# Side-chain swaps in a minibinder for a dihydrodipicolinate synthase family protein

The target is a bacterial dihydrodipicolinate synthase family protein.

Target sequence: MEIENVFKGCIPALMTPCDVKGVPDLDALVAMGKQLINTGMKSVVYCGSMGDWPLLTDEQRQEGVSALIDAGIPVIVGTGAQNTLKASLHSRHALENGATGLMIIPRVLSRGSSPSAQKFHFEAIMEAGKGLPSVIYNSPYYGFETKADLFFKLRKNYPQLVGFKEFGGAKALSYAAENITEKEKELSLVVGVDTQVFHGIVNCGATGVITGIGKCNPGSCD

Starting binder sequence: MSEDVWKKAVERAEKVTNPEDAWAFFLFFLKFIQDNMDFLKEIRKARRKGKRGGRSERLRELDEEVEEIAEELEELIKELDEEQEERRR

Modelled complex:
Amino acid sequence: MEIENVFKGCIPALMTPCDVKGVPDLDALVAMGKQLINTGMKSVVYCGSMGDWPLLTDEQRQEGVSALIDAGIPVIVGTGAQNTLKASLHSRHALENGATGLMIIPRVLSRGSSPSAQKFHFEAIMEAGKGLPSVIYNSPYYGFETKADLFFKLRKNYPQLVGFKEFGGAKALSYAAENITEKEKELSLVVGVDTQVFHGIVNCGATGVITGIGKCNPGSCD
Amino acid sequence: MSEDVWKKAVERAEKVTNPEDAWAFFLFFLKFIQDNMDFLKEIRKARRKGKRGGRSERLRELDEEVEEIAEELEELIKELDEEQEERRR
């Protein structure tokens, strides 16, 4: 079964706008998402930022995802959560509601630094959202680095894993290109750091960019 | 280098802090990246072929275009910085 690789082009990371009391404003969220699509973006990432999803309840996150999807906006759902069970529930909700894909975030709030613990975490998320095109998000800020051997162990059993998002600097992008995404033509390298877009595309062959420059949504909860 | 110009322009853009200006810049920046991604891929192709010779003039043209694009981005950042200072007084 062939999985569509949706991690191409420029993909904005959308933050949750909130009213003066800190309550999410779903109408504003949808309006912002429509504005991004009208600007020429094919999809948005939602709940992918440490400055956003930790400030929301599980219900608020899911209401935002549903509101965007119901408005016809293609949504890639971030899976950041306090534990594997919650990350899996968000992945399942994304699948059941017709999300476009998953941006899979490593386990962040425990000492899940071992490859085995992270492998279990990633597997649970992809199993819950089985069939959704997925990218693993690698960042120095999560305290765990996904290396090629772990990536391909996951890729073997989850063909939905079609990309690797690198938030690190030039060396991290070069590693990902040489050891992961250049190994199979179907895999996308996704640049996560805006200053590295030139290097990522020109030197590393990246096909996508996920950007949330300045965390600049008006009236965001953060 | 064209990469260095790009990096500096993006770093200045990341310092924009006024929310209304930041949203306007975010929309511009997304379109800037989206519109130029195919061009950056063309630079990659030209640089890989240019190592074999015979394409030096094309490579120069592409590098000049990157510099022009980076200058446009820097001009926008400068305008946003000026608007932000006026609002702060």
């Amino acid at each position: 079964m062939e999985i569509e690789n949706v991690f191409k082009g420029c993909i904005p990371a959308l933050m949750t706008p909130c009213d003066v009391k800190g309550v999410p404003d779903l109408d504003a969220l949808v309006a912002m998402g429509k504005q991004l699509i009208n600007t020429g973006m094919k999809s948005v990432v939602y709940c992918g930022s440490m400055g956003d999803w930790p400030l929301l309840t599980d219900e608020q996150r899911q209401e935002g995802v549903s509101a965007l999807i119901d408005a016809g906006i293609p949504v890639i759902v971030g899976t950041g959560a306090q534990n594997t069970l919650k990350a899996s529930l968000h992945s399942r909700h994304a699948l059941e509601n017709g999300a476009t894909g998953l941006m899979i975030i490593p386990r962040v709030l425990s000492r899940g630094s071992s490859p085995s613990a992270q492998k279990f975490h990633f597997e649970a998320i992809m199993e819950a959202g089985k069939g959704l095109p997925s990218v693993i998000y690698n960042s120095p800020y999560y305290g765990f680095e996904t290396k090629a051997d772990l990536f391909f162990k996951l890729r073997k059993n989850y063909p939905q894993l079609v990309g690797f998002k690198e938030f690190g600097g030039a060396k991290a992008l070069s590693y990902a290109a040489e050891n992961i995404t250049e190994k199979e033509k179907e895999l996308s390298l996704v640049v996560g750091v805006d200053t590295q877009v030139f290097h990522g595309i020109v030197n590393c062959g990246a096909t996508g960019v996920i950007t949330g420059i300045g965390k600049c949504n008006p009236g965001s909860c953060d | 280098m064209s990469e260095d110009v790009w990096k500096k322009a993006v770093e200045r853009a990341e310092k924009v802090t006024n929310p209304e200006d930041a949203w306007a810049f975010f929309l511009f920046f997304l379109k800037f990246i989206q519109d130029n991604m195919d061009f950056l891929k063309e630079i990659r192709k030209a640089r890989r072929k240019g190592k074999r010779g015979g394409r030096s003039e094309r490579l120069r043209e592409l590098d000049e275009e990157v510099e022009e694009i980076a200058e446009e981005l820097e001009e926008l950042i400068k305008e946003l910085d000026e608007e932000q200072e006026e609002r702060r007084r």

All structures and binding effects here come from computation, not measurement.

## Design 1: E3R, K7R, F26Y

What do E3R, K7R and F26Y do to the starting binder?

Prediction: Binding is expected to stay about the same. Y26 keeps the ring contacts with target P12, G212 and I213 and adds hydrogen bonds to the backbone of target A13 and T211. Binder R7 still meets target T195, but R3 loses target F198 and a hydrogen bond to target N203. Gains and losses may cancel, and the starting binder remains the working design.

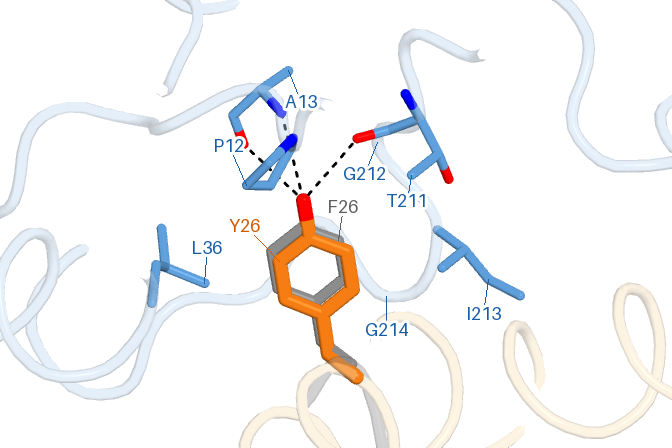
F26Y (old side chain gray, new orange) beside target P12, A13 and T211 to G214 (blue). Only one of the repeated predictions is pictured each time, with dashes for its possible hydrogen bonds; the discussion ignores those that don't recur across predictions.

## Design 2: L27G, R44Q

How does the working design respond to L27G and R44Q?

Prediction: The pair is predicted to weaken binding greatly. Binder L27 normally rests on target Q35, while R44 forms a salt bridge with target E182 and hydrogen bonds to the backbone of target V202 and N203. No reliable bound structure emerges, so the new contacts are unknown. Glutamine lacks arginine's charge and glycine tends to destabilize helices, so either could contribute.

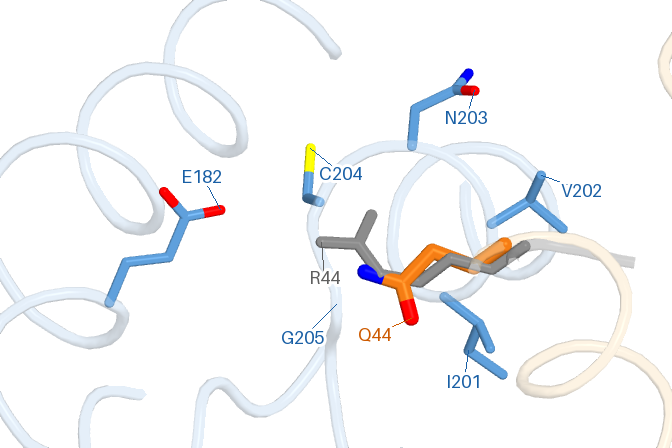
R44Q with target E182 and I201 to G205.

## Design 3: F26Y, L30A, V66L

What happens when F26Y is combined with L30A and V66L?

Prediction: This set is computed to be favorable. Y26 again hydrogen-bonds to the backbone of target A13 and T211, and its packing extends to target T211 and G214. One helical turn away, A30 gives up target C10 and P12 but keeps M41. Binder L66 touches target F198, as valine does.

The smaller residue at 30 may let the tyrosine settle in, though no swap can be credited alone. All three enter the working design.

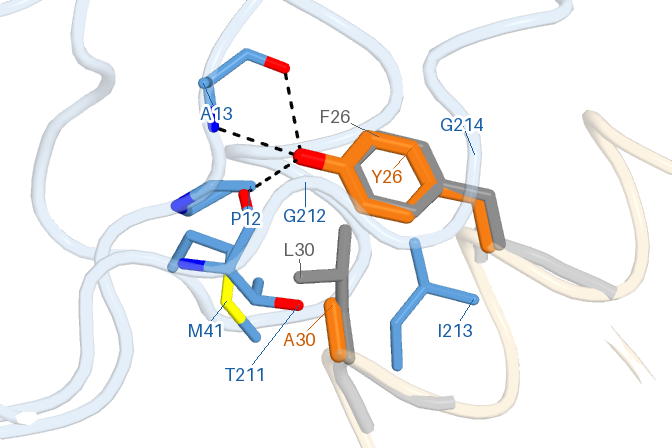
F26Y and L30A with target P12, A13, M41 and T211 to G214.

## Design 4: E20L, L27V, K31Q

What follows from E20L, L27V and K31Q, all in the binder's second helix?

Prediction: They are predicted to weaken binding and are dropped. V27 touches target T39 in place of Q35 and L36. Binder position 31 keeps its contact with target T39, and position 20 has no steady partner either way. Valine's shorter reach and poorer fit in helices may explain the loss.

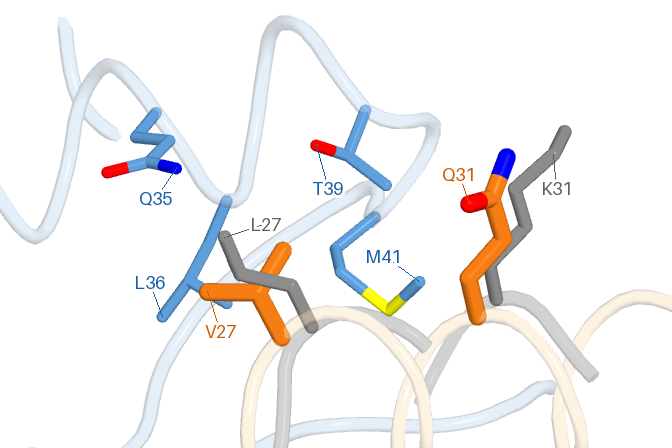
L27V and K31Q near target Q35, L36, T39 and M41.

## Design 5: P19Y, Y26V, A30W

How do P19Y, Y26V and A30W affect binding?

Prediction: The computed effect is unfavorable, so the working design stands. W30 reaches widely, including to target C10, P12 and L36. However, V26 loses the tyrosine's hydrogen bonds and retains only target I213, while Y19 leaves target P218. Added bulk at binder position 30 apparently cannot offset these losses.

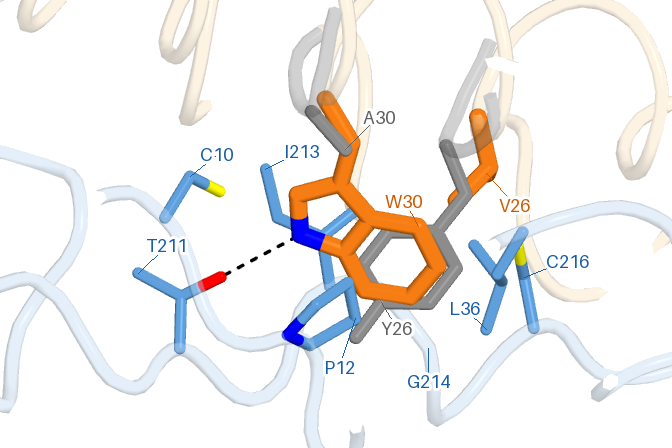
A30W and Y26V among target C10, P12, L36, T211 and I213.

## Design 6: W6Y, P19V

Where do W6Y and P19V leave the binder?

Prediction: Modelled binding is essentially unchanged, and neither swap is kept. In the first helix, Y6 loses target T195 and a hydrogen bond to the backbone of target D194, but lies against target V197 and F198. V19 preserves proline's contact with target P218. A smaller aromatic ring seems adequate at binder position 6.

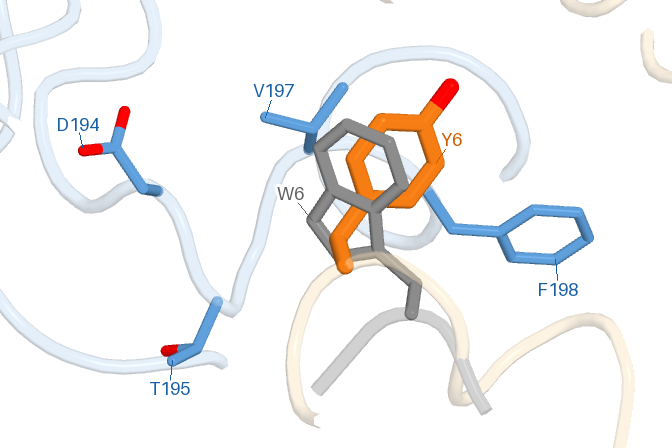
W6Y beside target D194, T195, V197 and F198.

## Design 7: E3V, A13E, F29I

What is the effect of E3V, A13E and F29I?

Prediction: Together they are predicted to weaken binding and are set aside. I29 loses phenylalanine's contact with target I213, and V3 keeps target F198 but loses H199. Binder position 13 only grazes target I213, before and after. Lost packing at 29 or 3 is a plausible cause.

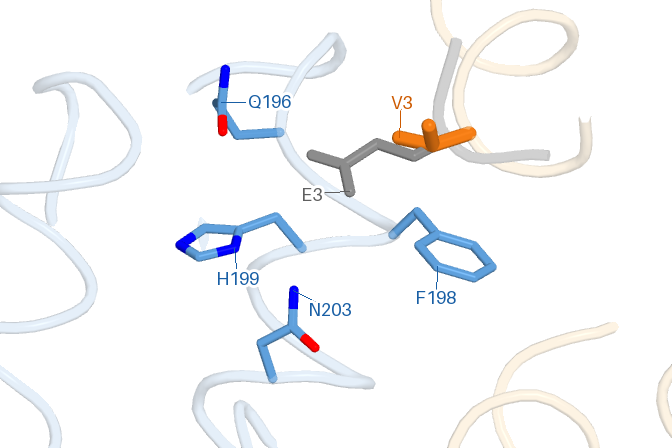
E3V with target Q196, F198, H199 and N203.

## Design 8: P19S, I33L, R44I

How does a design with P19S, I33L and R44I fare?

Prediction: It is computed to be highly unfavorable and is discarded. I44 still lies against target V202 and G205, but its hydrocarbon side chain cannot reproduce arginine's hydrogen bonds or salt bridge to target E182. L33 trades target V197 and V209 for T211, and S19 only brushes target N217 and P218. The missing arginine, shared with design 2, is the leading suspect.

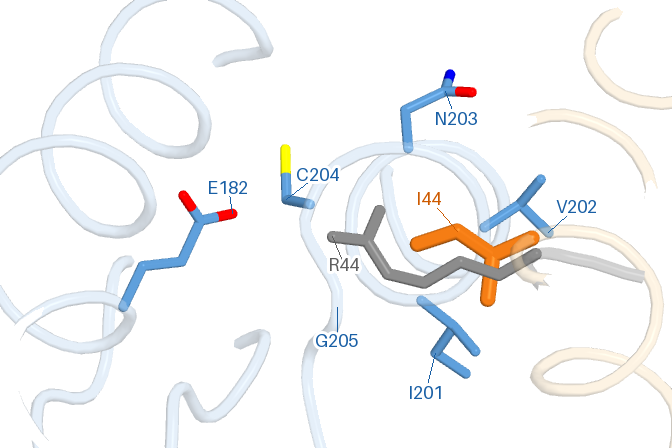
R44I with target E182 and I201 to G205.

## Design 9: P19Y, L40F

What comes of pairing P19Y with L40F?

Prediction: Little changes in computed binding, and the working design stays. F40 covers the same target residues as leucine, F198, I201 and V202, while Y19 here maintains contact with target P218. The nonpolar patch facing binder position 40 appears to accept a larger hydrophobic group without rewarding it.

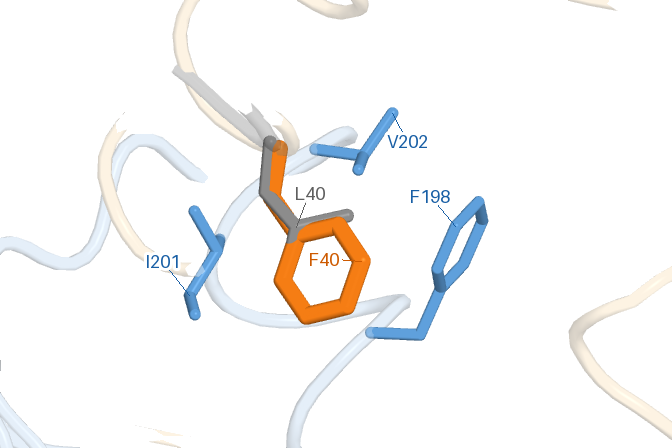
L40F against target F198, I201 and V202.

## Design 10: K31E, L40Q, R47E

What if the binder carries K31E, L40Q and R47E?

Prediction: These swaps are predicted to weaken binding sharply, and none is retained. Q40 loses target F198 and brings a polar amide to target I201 and V202, probably a poor match for such oily side chains. E47 also loses arginine's contact with target V202, while E31 still touches target T39. The two charge reversals may add to the cost.

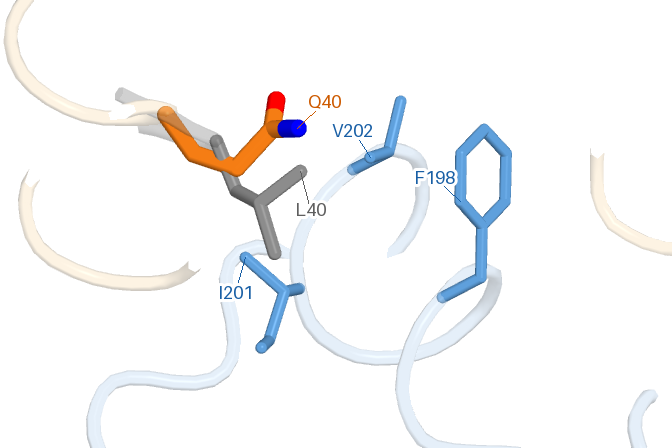
L40Q against target F198, I201 and V202.

## Design 11: V10L, F29L, M37Q

How do V10L, F29L and M37Q play out?

Prediction: The combination is computed to be unfavorable and goes no further. Q37 gains hydrogen bonds to the backbone of target G9 and T207, and L10 keeps target D194 and T195. L29, like isoleucine before it, loses target I213. The missing ring may matter, and the new hydrogen bonds may not repay the cost of taking an amide out of water.

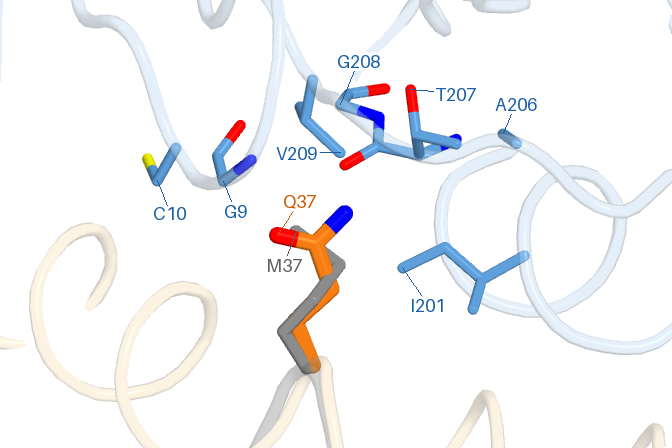
M37Q near target G9, I201 and T207.

## Design 12: V16I, K41L

What do V16I and K41L bring about?

Prediction: The pair is predicted to strengthen binding. Lysine at binder position 41 only skims the target, whereas leucine settles against target I201 and G205. Nearby, binder M37 gains target T207, G208 and V209. Position 16, in a binder loop, has no steady target contact either way. Nonpolar packing around 41 is therefore the likelier explanation, although neither swap is tested alone. Both join the working design.

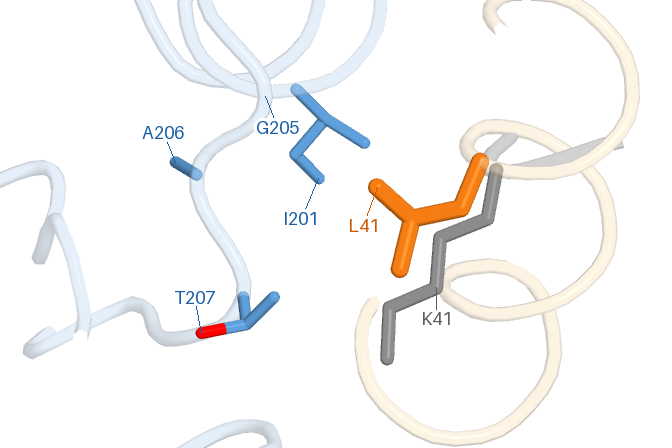
K41L beside target I201, G205, A206 and T207.

## Design 13: Q34M, M37F, R44K

How does this working design take Q34M, M37F and R44K?

Prediction: Binding is predicted to weaken, so the swaps are left out. M34 loses glutamine's hydrogen bond to the backbone of target C10. K44, though still positive, loses both the salt bridge to target E182 and the backbone hydrogen bonds. F37 keeps methionine's partners and adds target A206, which suggests that extra packing does not replace those polar links.

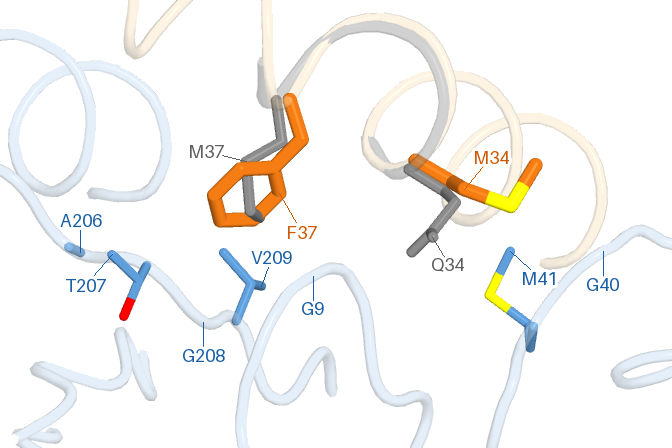
M37F and Q34M with target G9, G40, M41 and A206 to V209.

## Design 14: E20D, Q34V, L40V

What results from E20D, Q34V and L40V?

Prediction: The computed effect is strongly unfavorable, and the working design is retained. V34 touches target M41 but loses the hydrogen bond to target C10. V40 keeps target I201 while losing F198 and V202, and D20 gives up a faint contact with target P218. Both valines seem too short for their sites and may also destabilize the helix.

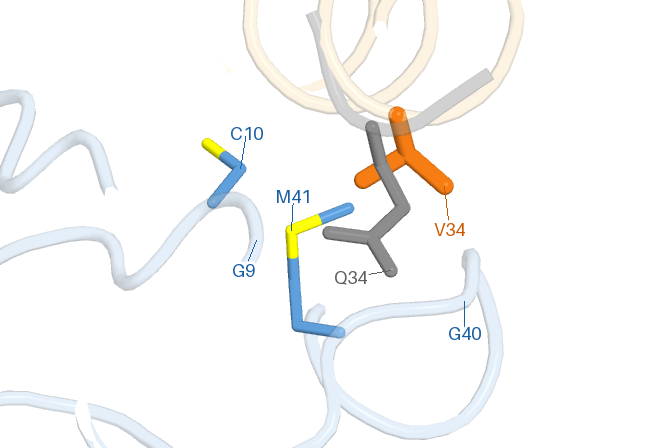
Q34V near target G9, C10, G40 and M41.

## Design 15: W6F, Y26Q, F29Y

What happens with W6F, Y26Q and F29Y?

Prediction: The set is computed to be roughly neutral and is not adopted. Q26 loses the tyrosine's hydrogen bonds and touches only target I213. F6 keeps target V197 and F198 but loses the hydrogen bond to target D194. Meanwhile, Y29 forms its own hydrogen bond to that aspartate and adds packing with target T211, which may compensate.

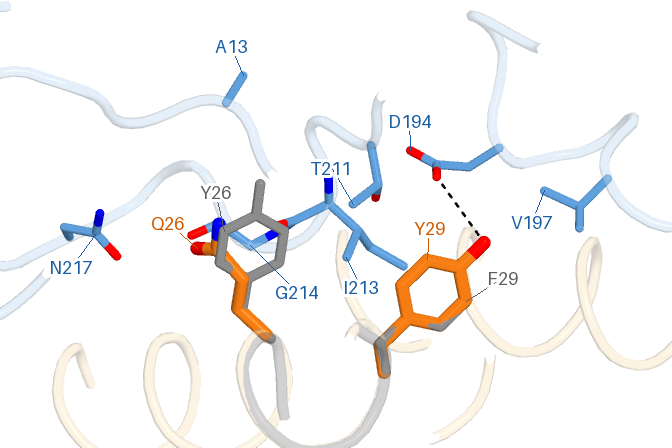
Y26Q and F29Y with target A13, D194, T211 and I213.

## The resulting binder: V16I, F26Y, L30A, K41L, V66L

Design 12, which includes the swaps from design 3, is the best overall and is predicted to bind far better than the starting binder.

Final sequence: MSEDVWKKAVERAEKITNPEDAWAFYLFFAKFIQDNMDFLLEIRKARRKGKRGGRSERLRELDEELEEIAEELEELIKELDEEQEERRR

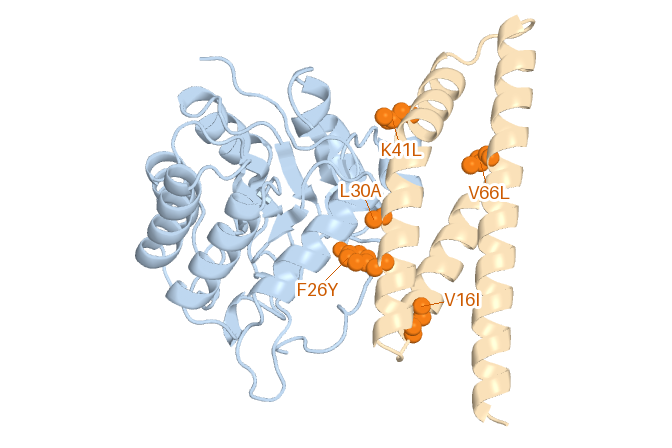
The whole final complex, with the target pale blue, the binder pale orange and side chains that differ from the start as orange spheres.

## What does this target want from a binder?

The predictions favor an interface carried mainly by the binder's second helix, combining nonpolar packing with hydrogen bonds to the target's backbone. Because the swaps come in groups, each position's preference is an inference.

Arginine at binder position 44 is the best-supported polar anchor, reaching target E182 and the backbone of V202 and N203. Every design replacing it is predicted to bind less well, even with lysine. The same holds for glutamine at 34, which bonds to the backbone of target C10.

The target's F198, I201 and V202 patch favors leucine or phenylalanine at binder position 40, with leucine at 41 and methionine at 37 alongside. Binder position 29 appears to need an aromatic ring to reach target I213, while position 6 accepts several aromatics. Tyrosine at 26 with alanine at 30 belongs to a favorable combination, though that tyrosine may be dispensable when position 29 supplies one.

The predictions argue against polar or short residues at binder position 40, smaller residues at 27 and aliphatic ones at 29, and against giving up the polar links at 34 and 44 for extra packing.